User: The target is an ECF subfamily sigma-24 subunit of RNA polymerase: MTCDEFSTRIVAMMQTLYRISYTQLSQSCDRDEAVQECLYKAWKKRHQLKDEHYMQTWVIRILINECHNIQRKKGRELPLNEVPERVVPKDANLELHDALFSIDETLRMPIILHYIEGFSIGEISKILRCPQGTVKSRMLRGRQKLKIILSEEVKLPCEI

The starting minibinder is: MTKIEILKEILKRRGVSPGAAWLIEDLLYDQLIEVDENKDEEAAEKVFEKAEKMIDFFKKLLQ

How does it sit?

Model: On the binder's second helix, Ala20 makes a backbone hydrogen bond with target Tyr115, Leu23 lies against that tyrosine, and Asp26 pairs with target Arg143 and Lys147. On its third, Met54, Phe57, Phe58 and Leu61 cover a largely hydrophobic surface including target Tyr22, Leu96, Ile116 and Leu150. All structures and binding changes here are computed predictions, not measurements.

User: Each variant starts from the best design so far, the parent. Binder Trp22 touches target Tyr115 and Arg143, and binder Leu62 touches target Arg19. Rate W22R with L62F as positive, negative, or null for affinity.

Model: Positive, by prediction, so both carry forward. Arg22 keeps target Tyr115, while Phe62 adds target Ile116. The ring may fill that surface better, though neither edit is isolated.

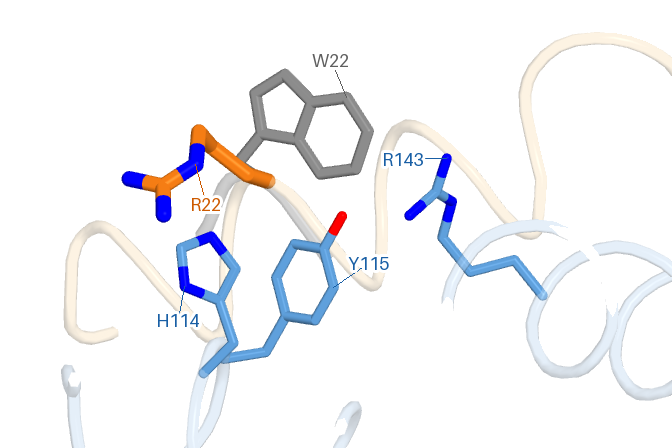
W22R beside target His114, Tyr115 and Arg143, with the old side chain gray, the new orange and target residues blue. Throughout, dashed lines are the polar contacts of just the one model drawn; the description keeps to bonds found in a majority of the models.

User: Binder Lys50 bonds to target Leu150's backbone and Glu153, and binder Lys53 pairs with target Glu95. Is K50N with K53E worth it?

Model: Probably not; binding is predicted to fall sharply. Asn50 only grazes target Val154, and Glu53 sits near target Glu95. Lost salt bridges and added repulsion are the likely causes.

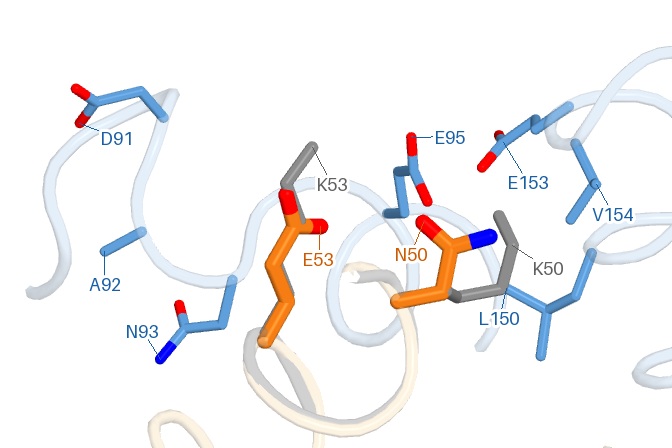
K50N and K53E near target Glu95, Leu150, Glu153 and Val154.

User: Binder Asp26 bridges target Arg143 and Lys147, while binder Glu42 has no lasting contact. What is the net effect of D26S with E42Y?

Model: A predicted net loss. Ser26 hardly reaches those basic residues. Losing the charge may matter, but E42Y could also contribute.

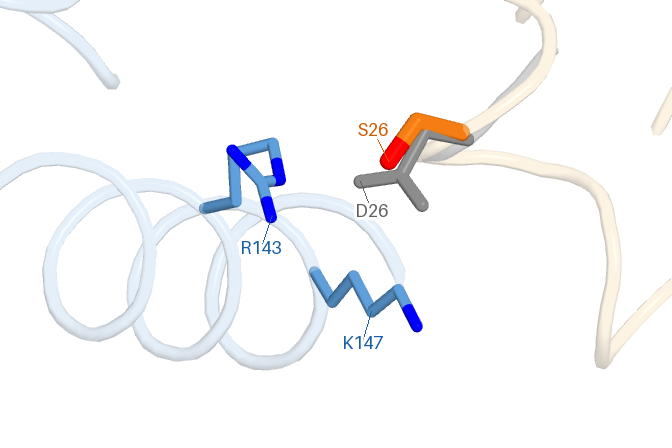
D26S beside target Arg143 and Lys147.

User: Binder Gln31 touches target Ser151, and binder Phe57 lies against target Leu96, His97 and Leu100. How do you rate Q31A with F57L?

Model: Strongly negative, as modelled. Ala31 loses contact, and Leu57 meets target Asn93 and Leu96 but leaves His97 and Leu100. Packing thins elsewhere too, suggesting that leucine cannot replace the broad ring.

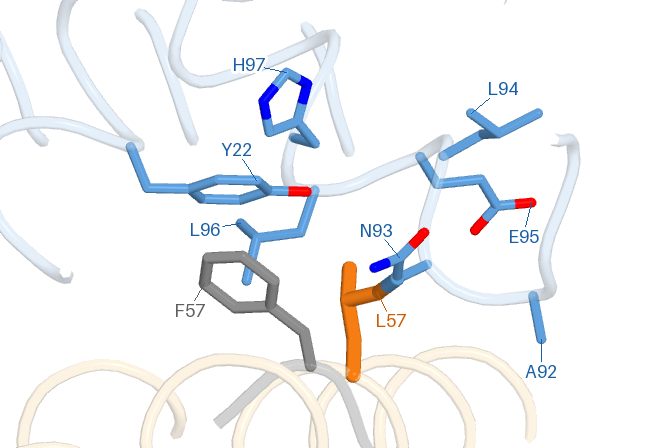
F57L among target Asn93, Leu96 and His97.

User: With binder Lys53 at target Glu95 and binder Phe57 in that same patch, is K53R with F57Y worthwhile?

Model: Probably, yes. A gain is predicted, and both join the parent. Arg53 keeps the salt bridge and adds target Ala92. Tyr57 leaves target Leu100 but retains Leu96 and hydrogen-bonds to His97. Each may help by extending chemistry that already fits.

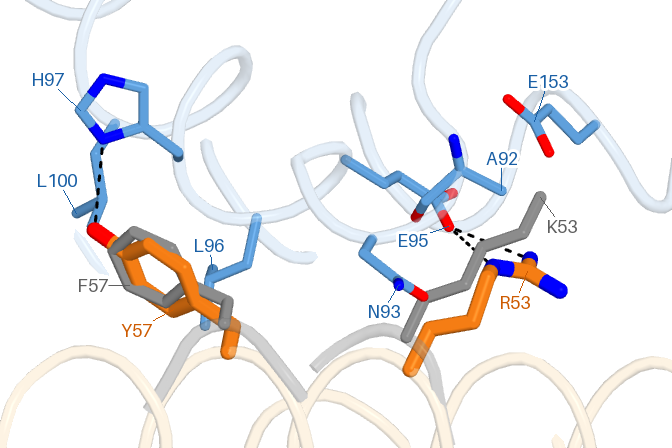
F57Y and K53R near target Ala92, Glu95, Leu96 and His97.

User: Binder Asp26 pairs with target Arg143 and Lys147, and binder Phe62 touches target Arg19 and Ile116. What does D26E with F62H do overall?

Model: No net effect is expected. Glu26 keeps only target Arg143, and His62 only target Arg19. An acid and a flat ring are apparently adequate substitutes.

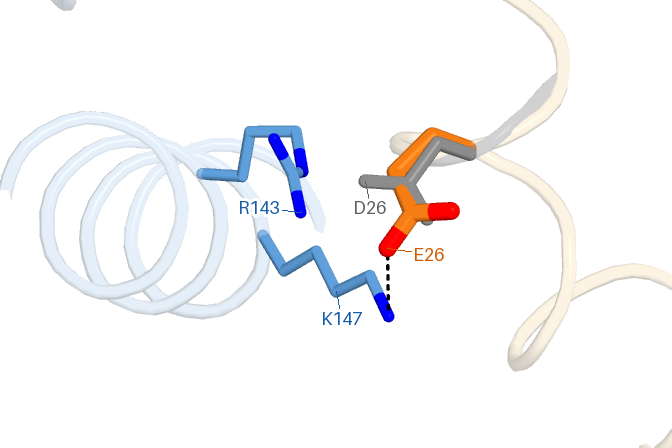
D26E beside target Arg143 and Lys147.

User: Rate that same D26E with V35A, where binder Val35 makes no regular target contact.

Model: Null, by prediction. Glu26 again pairs with target Arg143 alone, and Ala35 stays off the interface. The bridge to target Lys147 seems dispensable.

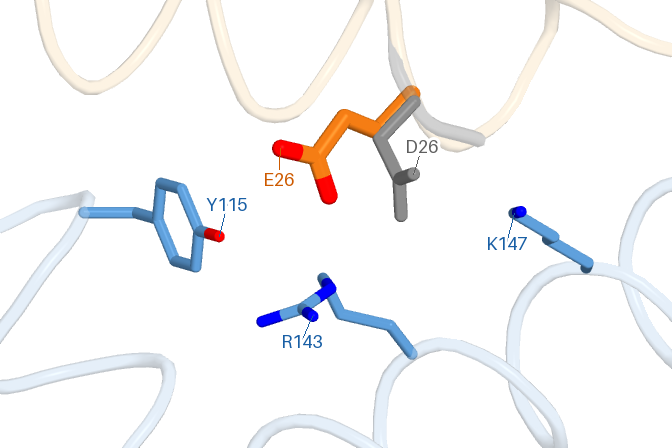
D26E near target Tyr115, Arg143 and Lys147.

User: Binder Phe58 touches target Leu96 and Ile116. Is F58M worth it, together with D26G at the bridging aspartate?

Model: Not for binding; no change is expected. Met58 keeps only target Ile116, and Gly26 forms no salt bridge. The contacts don't explain this tolerance, which means lost charge alone cannot account for the D26S variant's decline.

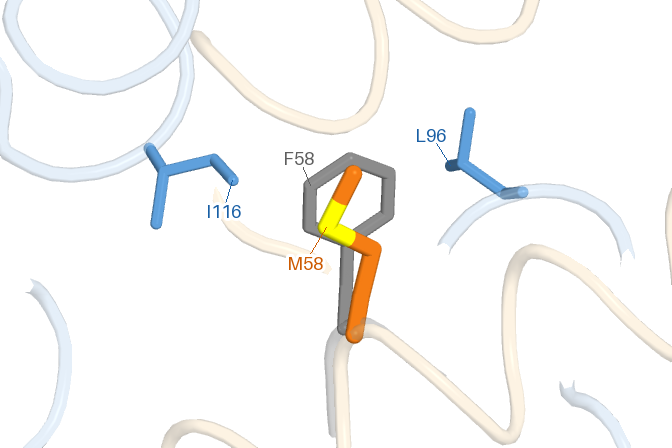
F58M beside target Leu96 and Ile116.

User: Binder Leu23 meets target Ile111, Tyr115 and Arg143, and binder Arg53 meets target Ala92 and Glu95. What is the net effect of L23M with R53Y?

Model: A large predicted loss. Met23 trades target Arg143 for Leu96, Tyr53 shifts to target Asn93, and binder Asp26 lets go of target Arg143. Giving up the charge pairing with target Glu95 plausibly contributes.

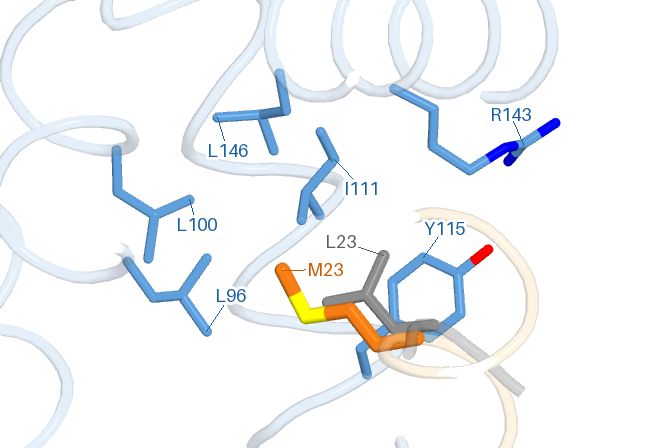
L23M among target Leu96, Ile111, Tyr115 and Arg143.

User: Binder Gln31 touches target Ser151, and binder Lys50 bonds to target Leu150's backbone. Is Q31R with K50H positive, negative, or null?

Model: Null, as computed. Arg31 reaches target Val154, while His50 touches target Leu150 and hydrogen-bonds to Glu95. The new contacts may offset those lost.

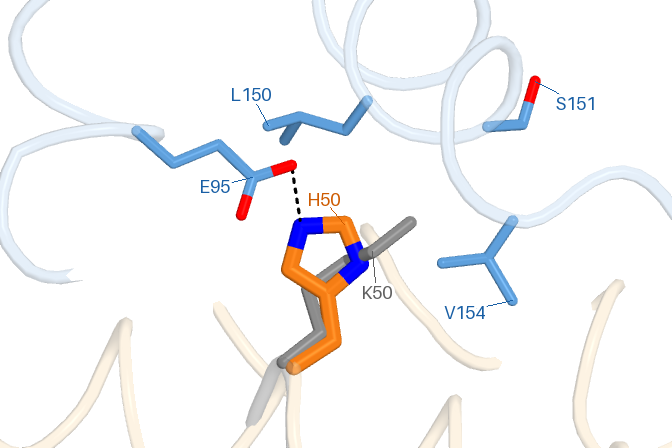
K50H near target Glu95, Leu150, Ser151 and Val154.

User: Binder Leu27 rests against target Leu146 and Leu150, and binder Phe62 against target Arg19 and Ile116. Is L27V with F62E worth it?

Model: Probably not; a steep fall is predicted. Val27 keeps the same partners, but Glu62 disengages despite the nearby arginine. Losing the ring is a likely cause, though the shorter valine may also fit less snugly.

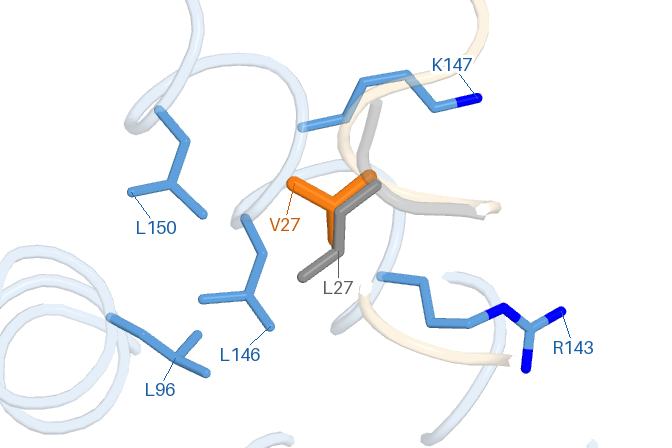
L27V beside target Leu146, Lys147 and Leu150.

User: Binder Arg53 pairs with target Glu95. What is the net result of R53D with F62V, replacing that same ring?

Model: A loss in predicted binding. Asp53 meets target Asn93 instead, and Val62 merely brushes target Gln15 and Arg19. Reversed charge and reduced bulk could both hurt.

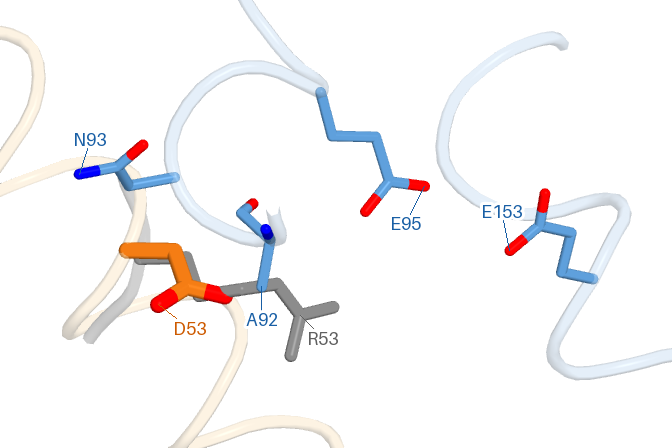
R53D near target Ala92, Asn93 and Glu95.

User: Binder Leu27 touches target Leu146 and Leu150, and the binder's terminal Gln63 grazes target Gln15. Rate L27Y with Q63K.

Model: Strongly negative, by prediction. The binder cannot be placed reliably, so its new contacts are unknown. Tyrosine may be too bulky for the leucine's site.

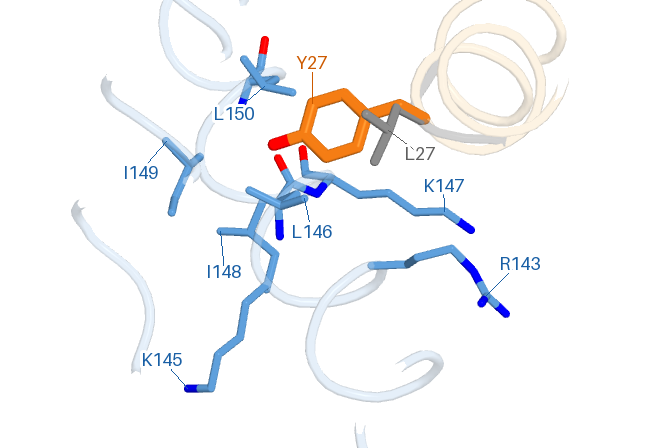
L27Y, overlaid on the parent's pose, near target Leu146, Lys147 and Leu150.

User: Binder Leu23 meets target Ile111, Tyr115 and Arg143, and binder Tyr57 meets target Leu96 and His97. Is L23D with Y57I worthwhile?

Model: Probably not; predicted binding drops heavily, and the binder's placement is uncertain. A charge in a greasy patch and the loss of a hydrogen-bonding ring are both plausible causes.

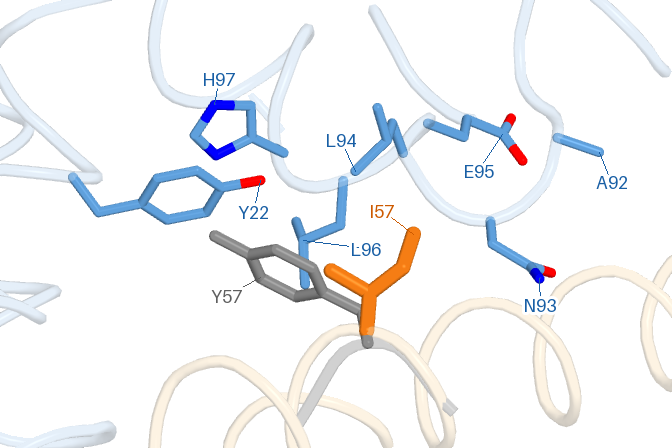
Y57I, overlaid on the parent's pose, near target Leu94, Leu96 and His97.

User: Binder Arg22 contacts target His114 and Tyr115, and binder Leu61 contacts target Arg19, Tyr22 and Ile116. What is the net effect of R22S with L61Y?

Model: A net loss is expected. Ser22 keeps target Tyr115 but loses the hydrogen bond to His114, and Tyr61 keeps only target Tyr22. Leucine's compact, branched shape probably suits that junction better.

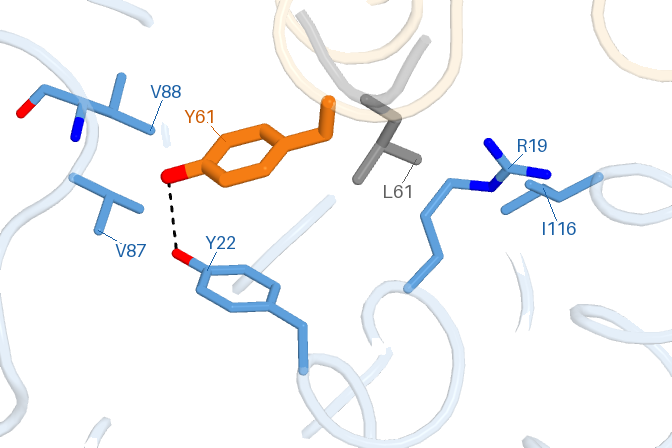
L61Y among target Arg19, Tyr22 and Ile116.

User: Binder Lys46 has no persistent contact, and binder Asp56 just brushes target Asn93. How do you rate K46R with D56Q?

Model: Positive, as modelled, and both carry forward. Arg46 remains off the interface, Gln56 settles against target Asn93, and binder Tyr57 gains target Leu94, though binder Gln31 leaves target Ser151. The longer, neutral glutamine may fit this target loop better.

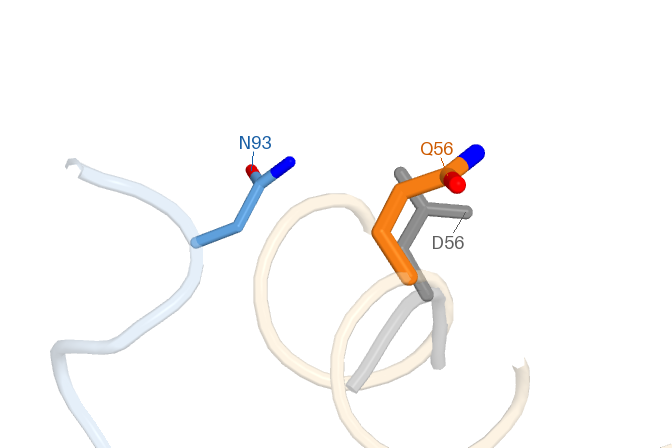
D56Q beside target Asn93.

User: Binder Arg22 now touches target Tyr115, and binder Phe62 still covers target Arg19 and Ile116. Is R22Q with F62Y worth it?

Model: Not for binding; no change is predicted. Those contacts persist, and Tyr62 adds a hydrogen bond to target Ile116's backbone. The ring seems to matter more than its hydroxyl.

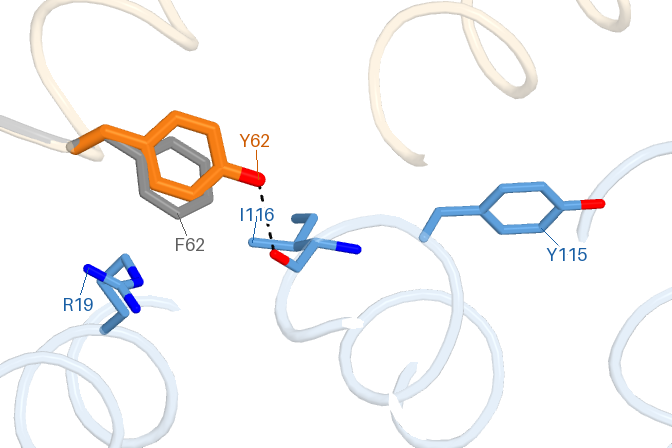
F62Y near target Arg19, Tyr115 and Ile116.

User: Binder Phe58 touches target Leu96 and Ile116, and binder Leu61 spans target Arg19, Tyr22 and Ile116. What does F58L with L61A do overall?

Model: It gives a predicted net loss. Leu58 keeps only target Leu96, Ala61 only target Tyr22, and binder Asp26 loses its salt bridges. The smaller side chains probably leave target Ile116 poorly covered.

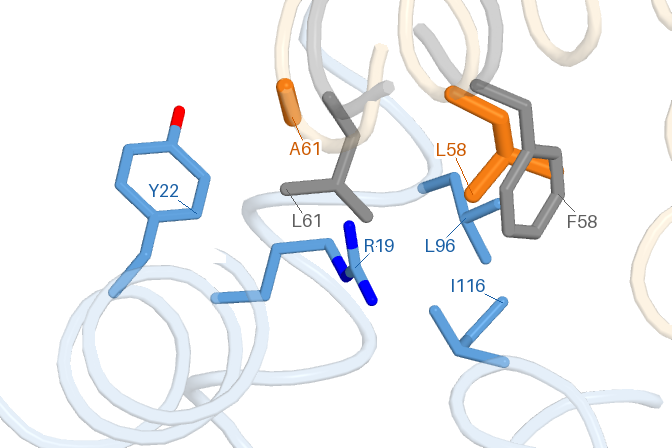
L61A and F58L near target Arg19, Tyr22, Leu96 and Ile116.

User: Binder Arg53 bonds to target Ala92's backbone and Glu95, and binder Gln56 touches target Asn93. Rate R53K with Q56D.

Model: Negative, by prediction. Lys53 only skims target Ala92, Asn93 and Glu95, and Asp56 loses contact. Lysine is still positive, so reach and hydrogen bonding appear to matter here alongside charge.

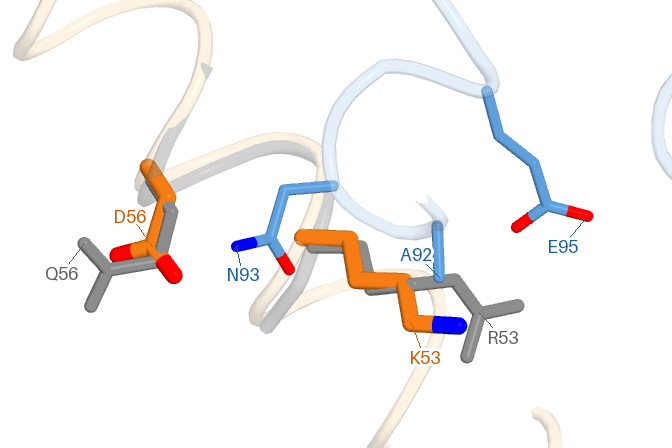
R53K and Q56D beside target Ala92, Asn93 and Glu95.

User: Which design comes out best?

Model: The one carrying W22R, K46R, K53R, D56Q, F57Y and L62F. It is predicted to bind far better than the start, with a confidently modelled interface: MTKIEILKEILKRRGVSPGAARLIEDLLYDQLIEVDENKDEEAAERVFEKAERMIQYFKKLFQ

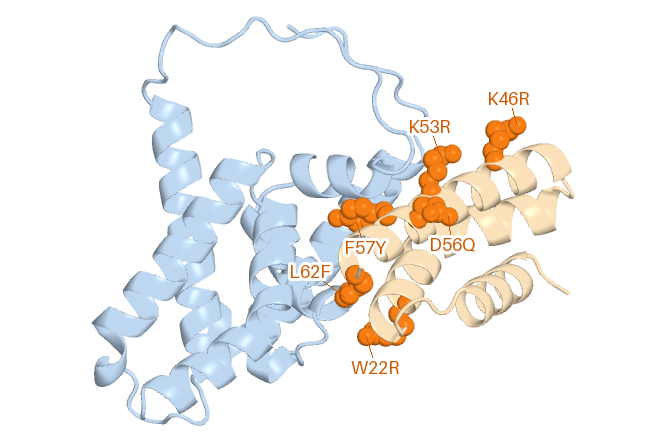
The final complex, with the target pale blue, the binder pale orange and side chains changed from the start as orange spheres.

User: What does this target want from a binder?

Model: Since the edits come in pairs, preferences at single positions are inferences. The predictions favor a hydrophobic center, with binder Leu23 against target Ile111 and Tyr115, binder Leu27 and Met54 against target Leu150, and binder Phe58 and Leu61 over target Ile116. They favor rings at binder positions 57 and 62: a tyrosine that hydrogen-bonds to target His97, and phenylalanine, tyrosine or histidine against target Arg19.

Along the edge, they favor long polar side chains, with binder Arg53 and Gln56 reaching target Ala92, Asn93 and Glu95, and lysine or histidine at binder position 50. Binder Ala20 retains its backbone bond to target Tyr115. Binder Asp26 complements target Arg143 and Lys147, though it appears replaceable.

They disfavor acids at binder positions 23, 53 and 62, removing the rings at 57 or 62, and swapping the leucines at 27 or 61 for smaller residues or tyrosine.